A surface of helices and loops that mixes oily side chains with charged and amide groups poses a double problem: a binder must cover the hydrocarbon while leaving the polar groups either a partner or access to water. The target here is a DUF4259 domain-containing protein from Planctomycetaceae, and the binder is a nanobody.

Target sequence: MGAWGYNTFEDDSTCDWAYDLYTAKNTVQFLRESLTPEDSDDYLEYDDCCSILGAAETVYSLLFEVRDSPPVEFQEWVQNHRGLDVTDLKPVCVLGLNRVLSKNSELNELWSENSTEYPEWKGNIERMIHAFNA

Starting nanobody: DVQLVESGGGLVQAGGSLGLSCAASGTSAGINLRGWYRQAPGKQREMVATSLTADFADYADSAKGRFTISRDNAKNTVYLQMNSLKPEDTAVYYCNYLVVDSAVSVDNYWGQGTQVTVSS

Computed backbone of the complex, before any changes:
Amino acid sequence: MGAWGYNTFEDDSTCDWAYDLYTAKNTVQFLRESLTPEDSDDYLEYDDCCSILGAAETVYSLLFEVRDSPPVEFQEWVQNHRGLDVTDLKPVCVLGLNRVLSKNSELNELWSENSTEYPEWKGNIERMIHAFNA
Amino acid sequence: DVQLVESGGGLVQAGGSLGLSCAASGTSAGINLRGWYRQAPGKQREMVATSLTADFADYADSAKGRFTISRDNAKNTVYLQMNSLKPEDTAVYYCNYLVVDSAVSVDNYWGQGTQVTVSS
């Protein structure tokens, strides 16, 4: 458990994922793969959940706005990639985020035990889902 | 190639009930999220309910406690039972399937919509 807050990039695993984003050769393909981890049983392990969240937050930032003061490197990355067309990723973001919020999600399981911060964590994710569905 | 056909819409008095059904033809292999969305005149389309598995569903606040989504994987069908209907539920209701078609591709299928009209 490497989270220090309920925002997407306030987690060690998500920040490690972001490093892979910054060096990706085919960004759209990398985002698509991150949103659909190849684990064929329906259970999402912690790192897969973080990859989905990181990728969905990236798509959200590119389409709408950067949220919650993420690391400066991420903010600069978004600025440098504003021309990237990620509209086709909205449905896969909705699917992935629903998987993260399901009972077969290690991250949801862990956050649900924190009654104080769980509504904030879940609410941040739900706001992305609603924006992608608009 | 999946085609979605909604049924069950119509005119109902406030306080009444309707059941919507959406049958998918063709294959829906892989992970799929099935859902119901609605669009009232002059408004944006909004999520009403989604079902990831038989045991997991999510609902818009406006639907909680009144609507129930369910699915039948053998029939490749999703249902929406709507109880305690209100005039503000009047809208075209669309079913939606999000289906993993390849390792990194999600296909987004929409029905043509079915009208639900709730009279006061």

Numbering runs sequentially along each chain, not by an antibody scheme. Every statement about binding rests on a predicted interface, so structures and outcomes alike are computed, not measured. Each mutant is compared with the parent, the best design up to that point.

## V106I in CDR3

V106I is predicted to boost binding. The starting nanobody has no reliable placement on the target, so the valine's contacts are unknown. In the mutant, I106 rests against target V92 and L95, where its extra carbon may help cover nonpolar surface. This mutant becomes the parent.

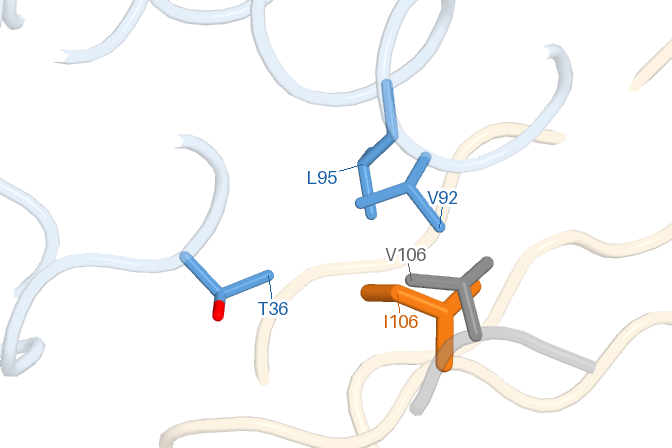
V106I beside target T36, V92 and L95, with the old side chain gray, the new one orange and target residues blue. Throughout, dashed lines are the polar contacts of just the one model drawn; the text follows the consensus of the predictions, so the two can differ.

## V100L in CDR3

A large predicted boost follows from V100L. Valine only grazes target L95, whereas leucine settles against the target's loop residue T36. The longer reach appears to outweigh a lost hydrogen bond between the backbone of binder A103 and T36. The swap is kept.

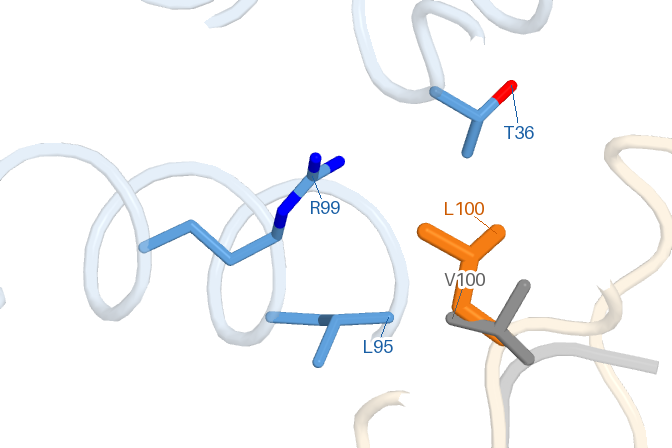
V100L with target T36, L95 and R99.

## L52F in CDR2

L52F is predicted to diminish binding. Leucine lies against target N98 and R99; phenylalanine keeps these neighbors and adds L95 and S102. Wider contact need not mean a better fit, and the flat ring probably suits this surface less well. L52 stays.

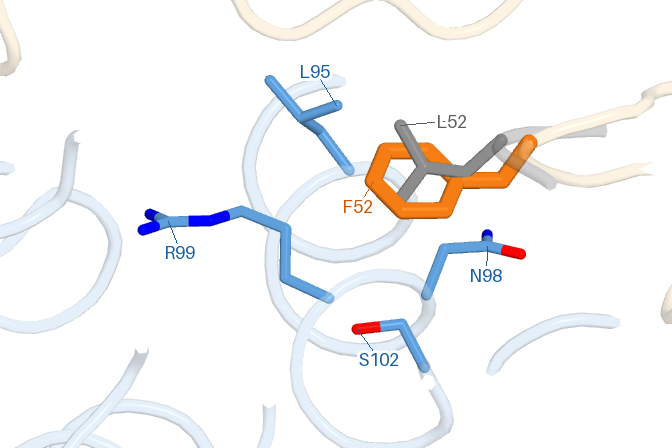
L52F with target L95, N98, R99 and S102.

## L52I in CDR2

With L52I, predicted binding diminishes sharply. The parent's leucine meets target N98 and R99, but the mutant cannot be placed with confidence. Since these side chains are isomers, the position seems to depend on leucine's shape as well as its oiliness.

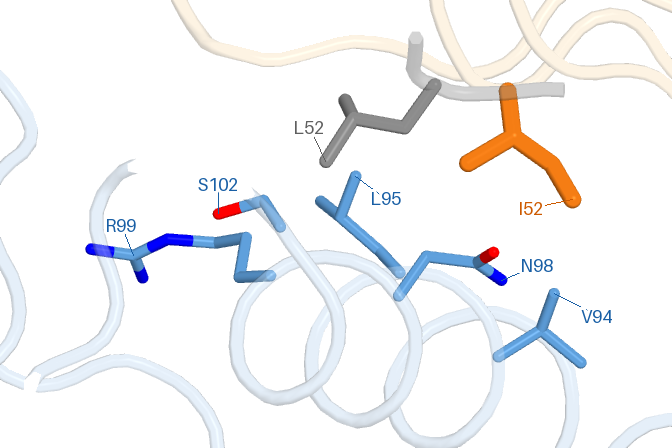
L52I near target V94, L95, N98, R99 and S102.

## I31L in CDR1

The swap I31L is expected to diminish binding greatly. Isoleucine touches target D42 and R99, while leucine retains only R99. Binder L100 gains contact with target L95, apparently without compensating. Isoleucine's particular shape may fit best between these charged residues, and the parent keeps it.

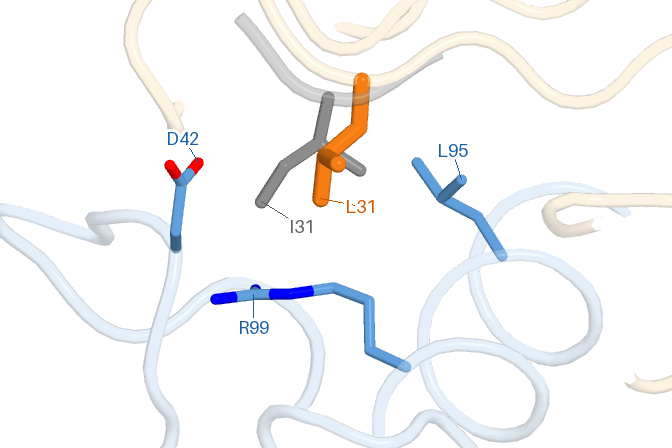
I31L with target D42, L95 and R99.

## A103R in CDR3

A103R brings a predicted boost in binding. Neither side chain holds a lasting contact with the target. Nearby, binder L100 gains target L95 and binder V104 gains T36, while I106 leaves target V92. The benefit may therefore be indirect, through the way CDR3 sits. The parent now carries V106I, V100L and A103R.

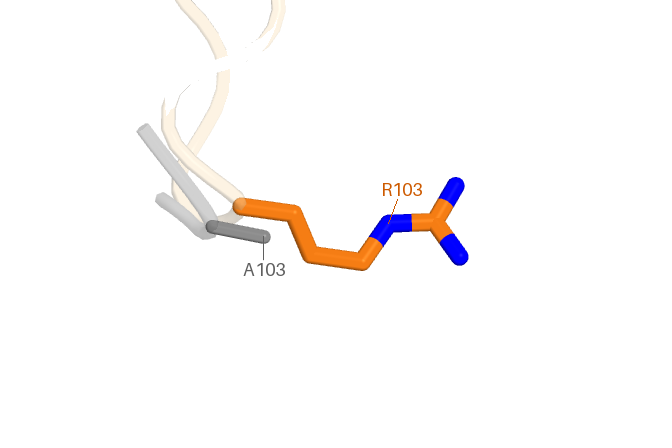
A103R, with no target residue near enough to draw.

## F56T in CDR2

F56T leaves modelled binding much diminished. The phenyl ring spans target N98, L101, E126 and I129, whereas threonine finds no steady partner. The nanobody shifts: its Y37 replaces T50 in hydrogen bonding to target N133, and its D58 approaches the like charge of target E126. The broad ring probably anchors this side of the interface, and it is retained.

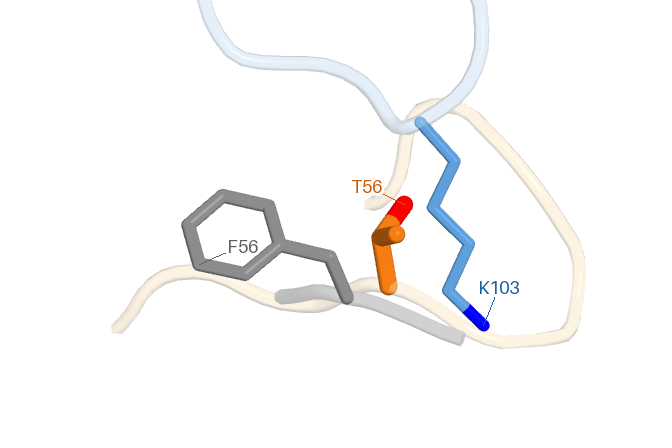
F56T near target K103, with the parent laid onto the new pose.

## G30K in CDR1

G30K is predicted to diminish binding severely. Glycine has no stable contact, and lysine forms a salt bridge with target D42. However, the pose moves, pulling binder F56 off target E126 and I129 and breaking the hydrogen bond from T50 to target N133. The charge pair seems not to repay these losses, and G30 stays.

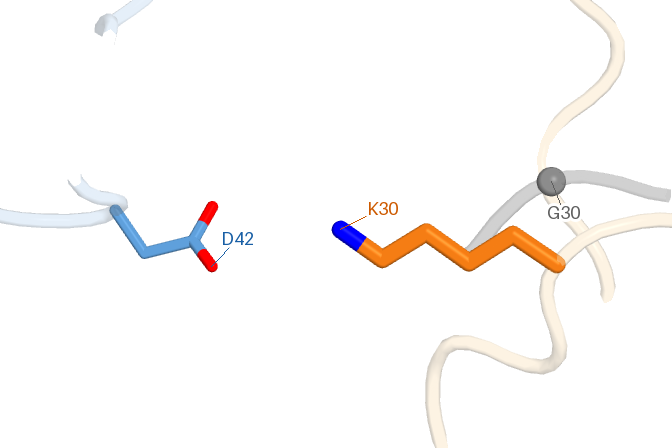
G30K and target D42, with the parent superimposed on the new pose.

## V104G in CDR3

V104G strongly diminishes predicted binding. Valine leans on target T36, while glycine merely brushes R32 and T36. Binder L33, T50 and F56 also lose target V94, N133 and E126, respectively. Removing the side chain likely costs packing and loosens the loop, so valine remains.

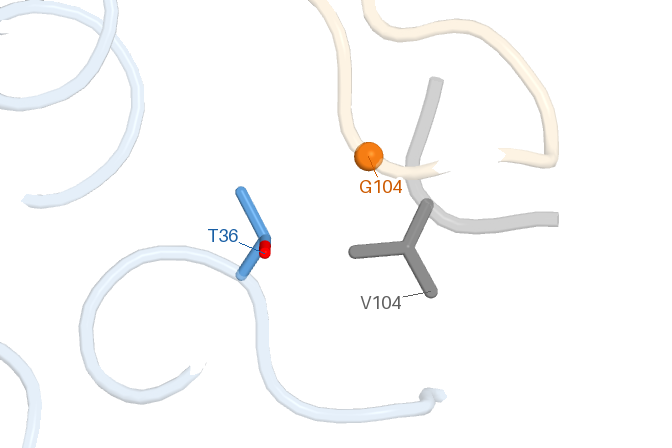
V104G beside target T36.

## D58N in CDR2

With D58N, binding is expected to diminish. Aspartate sits against target I129 and H130 and hydrogen bonds to H130 and N133. Asparagine bonds to N98 instead, in a shifted pose that takes binder L33 off target V94 and L95. Exchanging an acceptor oxygen for a donor group, and losing the charge, plausibly undoes the original network. D58 is retained.

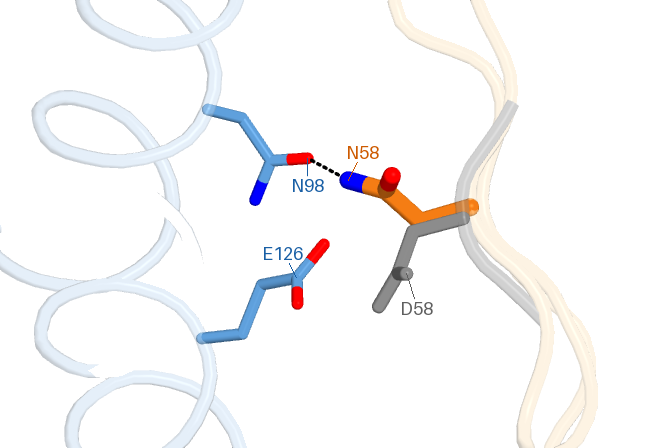
D58N with target N98 and E126, the parent overlaid on the new pose.

## L98I in CDR3

The L98I mutant shows diminished binding in prediction. Isoleucine keeps leucine's contacts with target P91 and L95 and adds V94. Yet the nanobody moves, separating its F56 from target E126 and I129 and its T50 from N133. Branching nearer the backbone may gain local contact at the expense of the wider fit. The parent is unchanged.

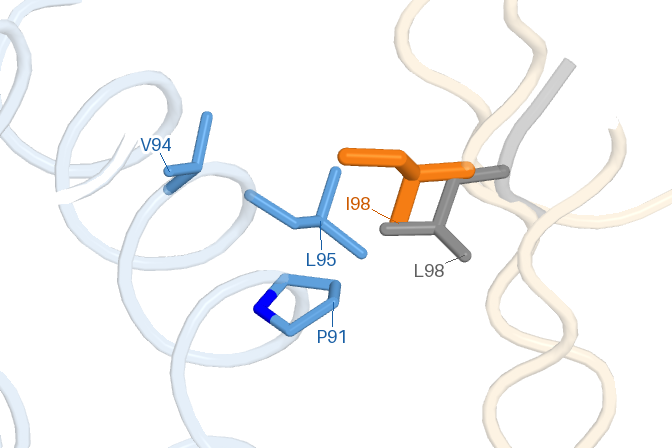
L98I with target P91, V94 and L95.

## N108E in CDR3

N108E is predicted to diminish binding. Asparagine has no persistent partner, while glutamate reaches target P91, which offers no complementary charge. Binder I106 gains target V92 and L95, but in CDR1, I31 loses target D42 and L33 loses V94 and L95. The trade appears unfavorable, and the swap is dropped.

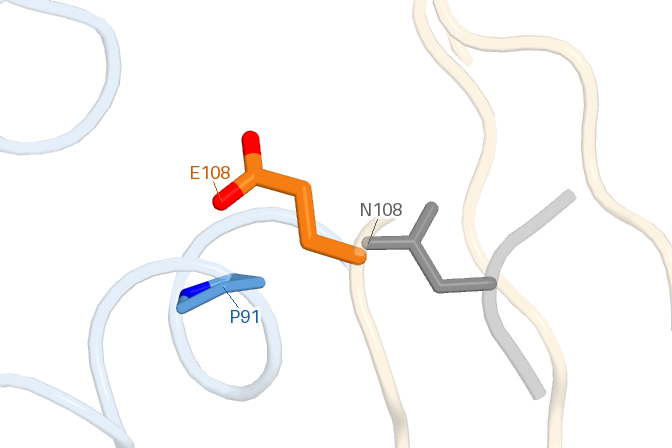
N108E beside target P91.

## A54E in CDR2

For A54E, computed binding diminishes steeply. Neither residue engages the target steadily, although binder I31 loses target D42 and binder L98 loses L95. The local contacts do not explain so large an effect. Alanine stays.

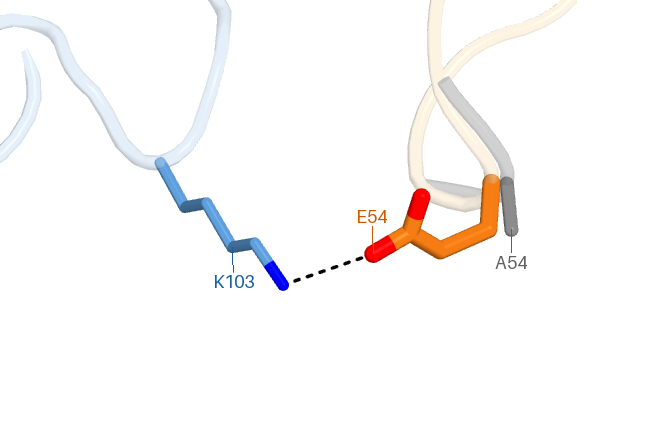
A54E near target K103.

## I31W in CDR1

I31W greatly diminishes expected binding. Tryptophan keeps isoleucine's contacts with target D42 and R99 and adds L95, while binder R103 gains a salt bridge to target E38. However, binder L33 and L98 lose L95, and L100 loses target T36. The bulky ring may crowd its neighbors; together with I31L, this suggests a need for isoleucine's size and shape.

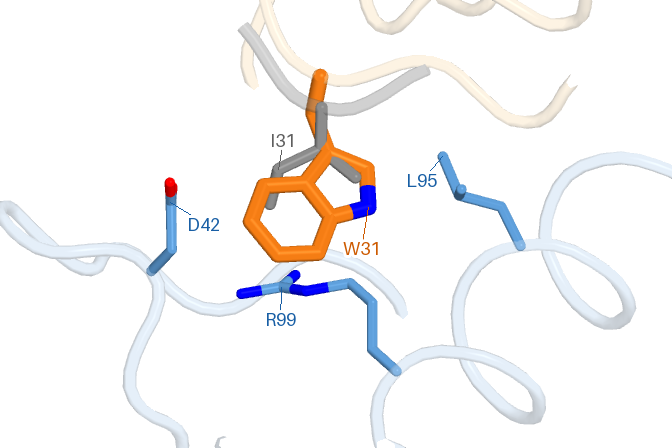
I31W with target D42, L95 and R99.

## Y59W in CDR2

Y59W is predicted to diminish binding by a wide margin. Either ring only skims target H130. Elsewhere, hydrogen bonds from binder T50 to target N133 and from binder D61 to H130 disappear, as does the contact of L33 with target L95. The larger ring may disturb the residues around it, and it is not kept.

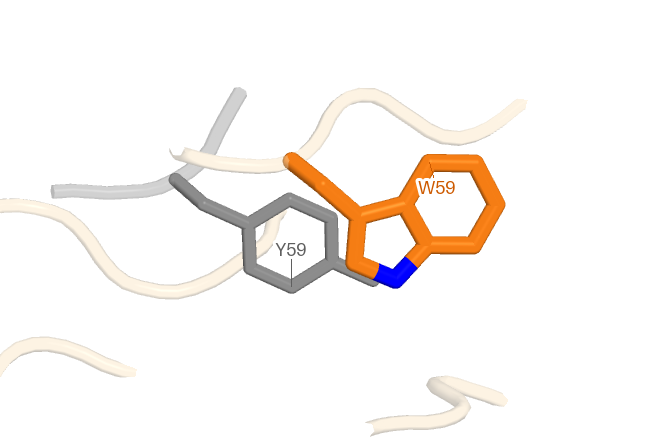
Y59W, with no target residue close enough to show.

## L33V in CDR1

L33V heavily diminishes predicted binding. Leucine nestles against target V94, L95 and N98, whereas the mutant has no dependable pose. The shorter, beta-branched valine probably cannot reach this helical surface as well. L33 remains.

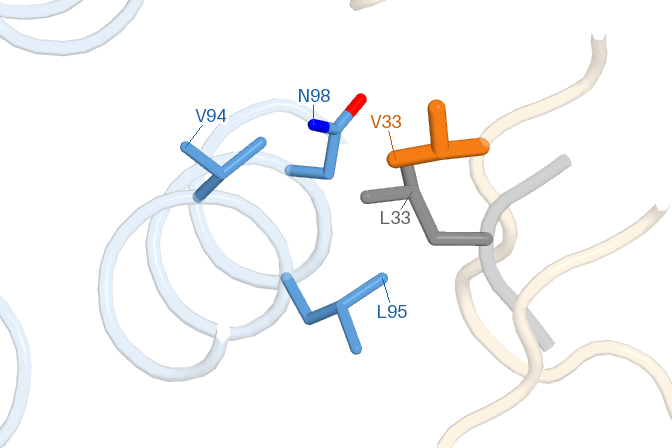
L33V near target V94, L95 and N98.

## What the target asks of a binder

The best design combines V106I, V100L and A103R. It has a confidently modelled interface and is predicted to bind far better than the start.

Final nanobody: DVQLVESGGGLVQAGGSLGLSCAASGTSAGINLRGWYRQAPGKQREMVATSLTADFADYADSAKGRFTISRDNAKNTVYLQMNSLKPEDTAVYYCNYLVLDSRVSIDNYWGQGTQVTVSS

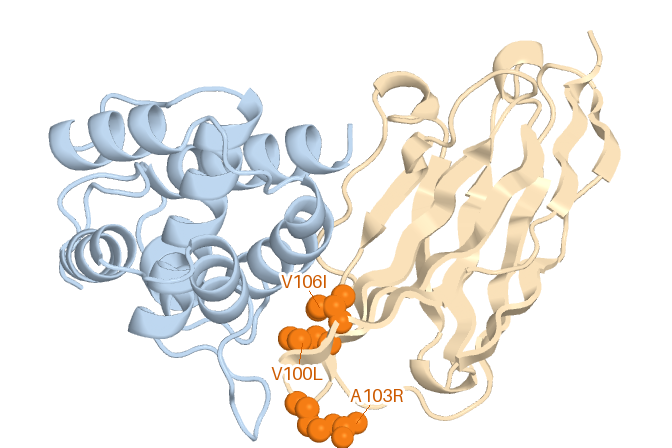
The final complex, with the target pale blue, the binder pale orange and the side chains changed from the start as orange spheres.

The predictions favor aliphatic side chains of particular shapes. Binder leucines 33, 98 and 100 gather around target L95, while L52 covers target N98 and R99, and I31 spans target D42 and R99. In CDR3, L100, V104 and I106 all end up against target T36, with arginine favored at 103 despite its lack of a steady contact.

Beside this patch, the predictions favor a broad ring at binder position 56 and a polar rim. Binder D58 hydrogen bonds to target H130 and N133, supported by binder D61 and T50, while framework M47 touches N133. Binder D55 forms a salt bridge with target K103, although no swap tests it.

The predictions disfavor altered branching at binder positions 31, 52 and 98, added bulk at 31, 52 and 59, and smaller side chains at 33, 56 and 104. They also weigh against neutralizing D58, placing lysine at 30 or placing glutamate at 54 or 108. On this surface, a new contact, even a salt bridge, is worth judging by what it displaces.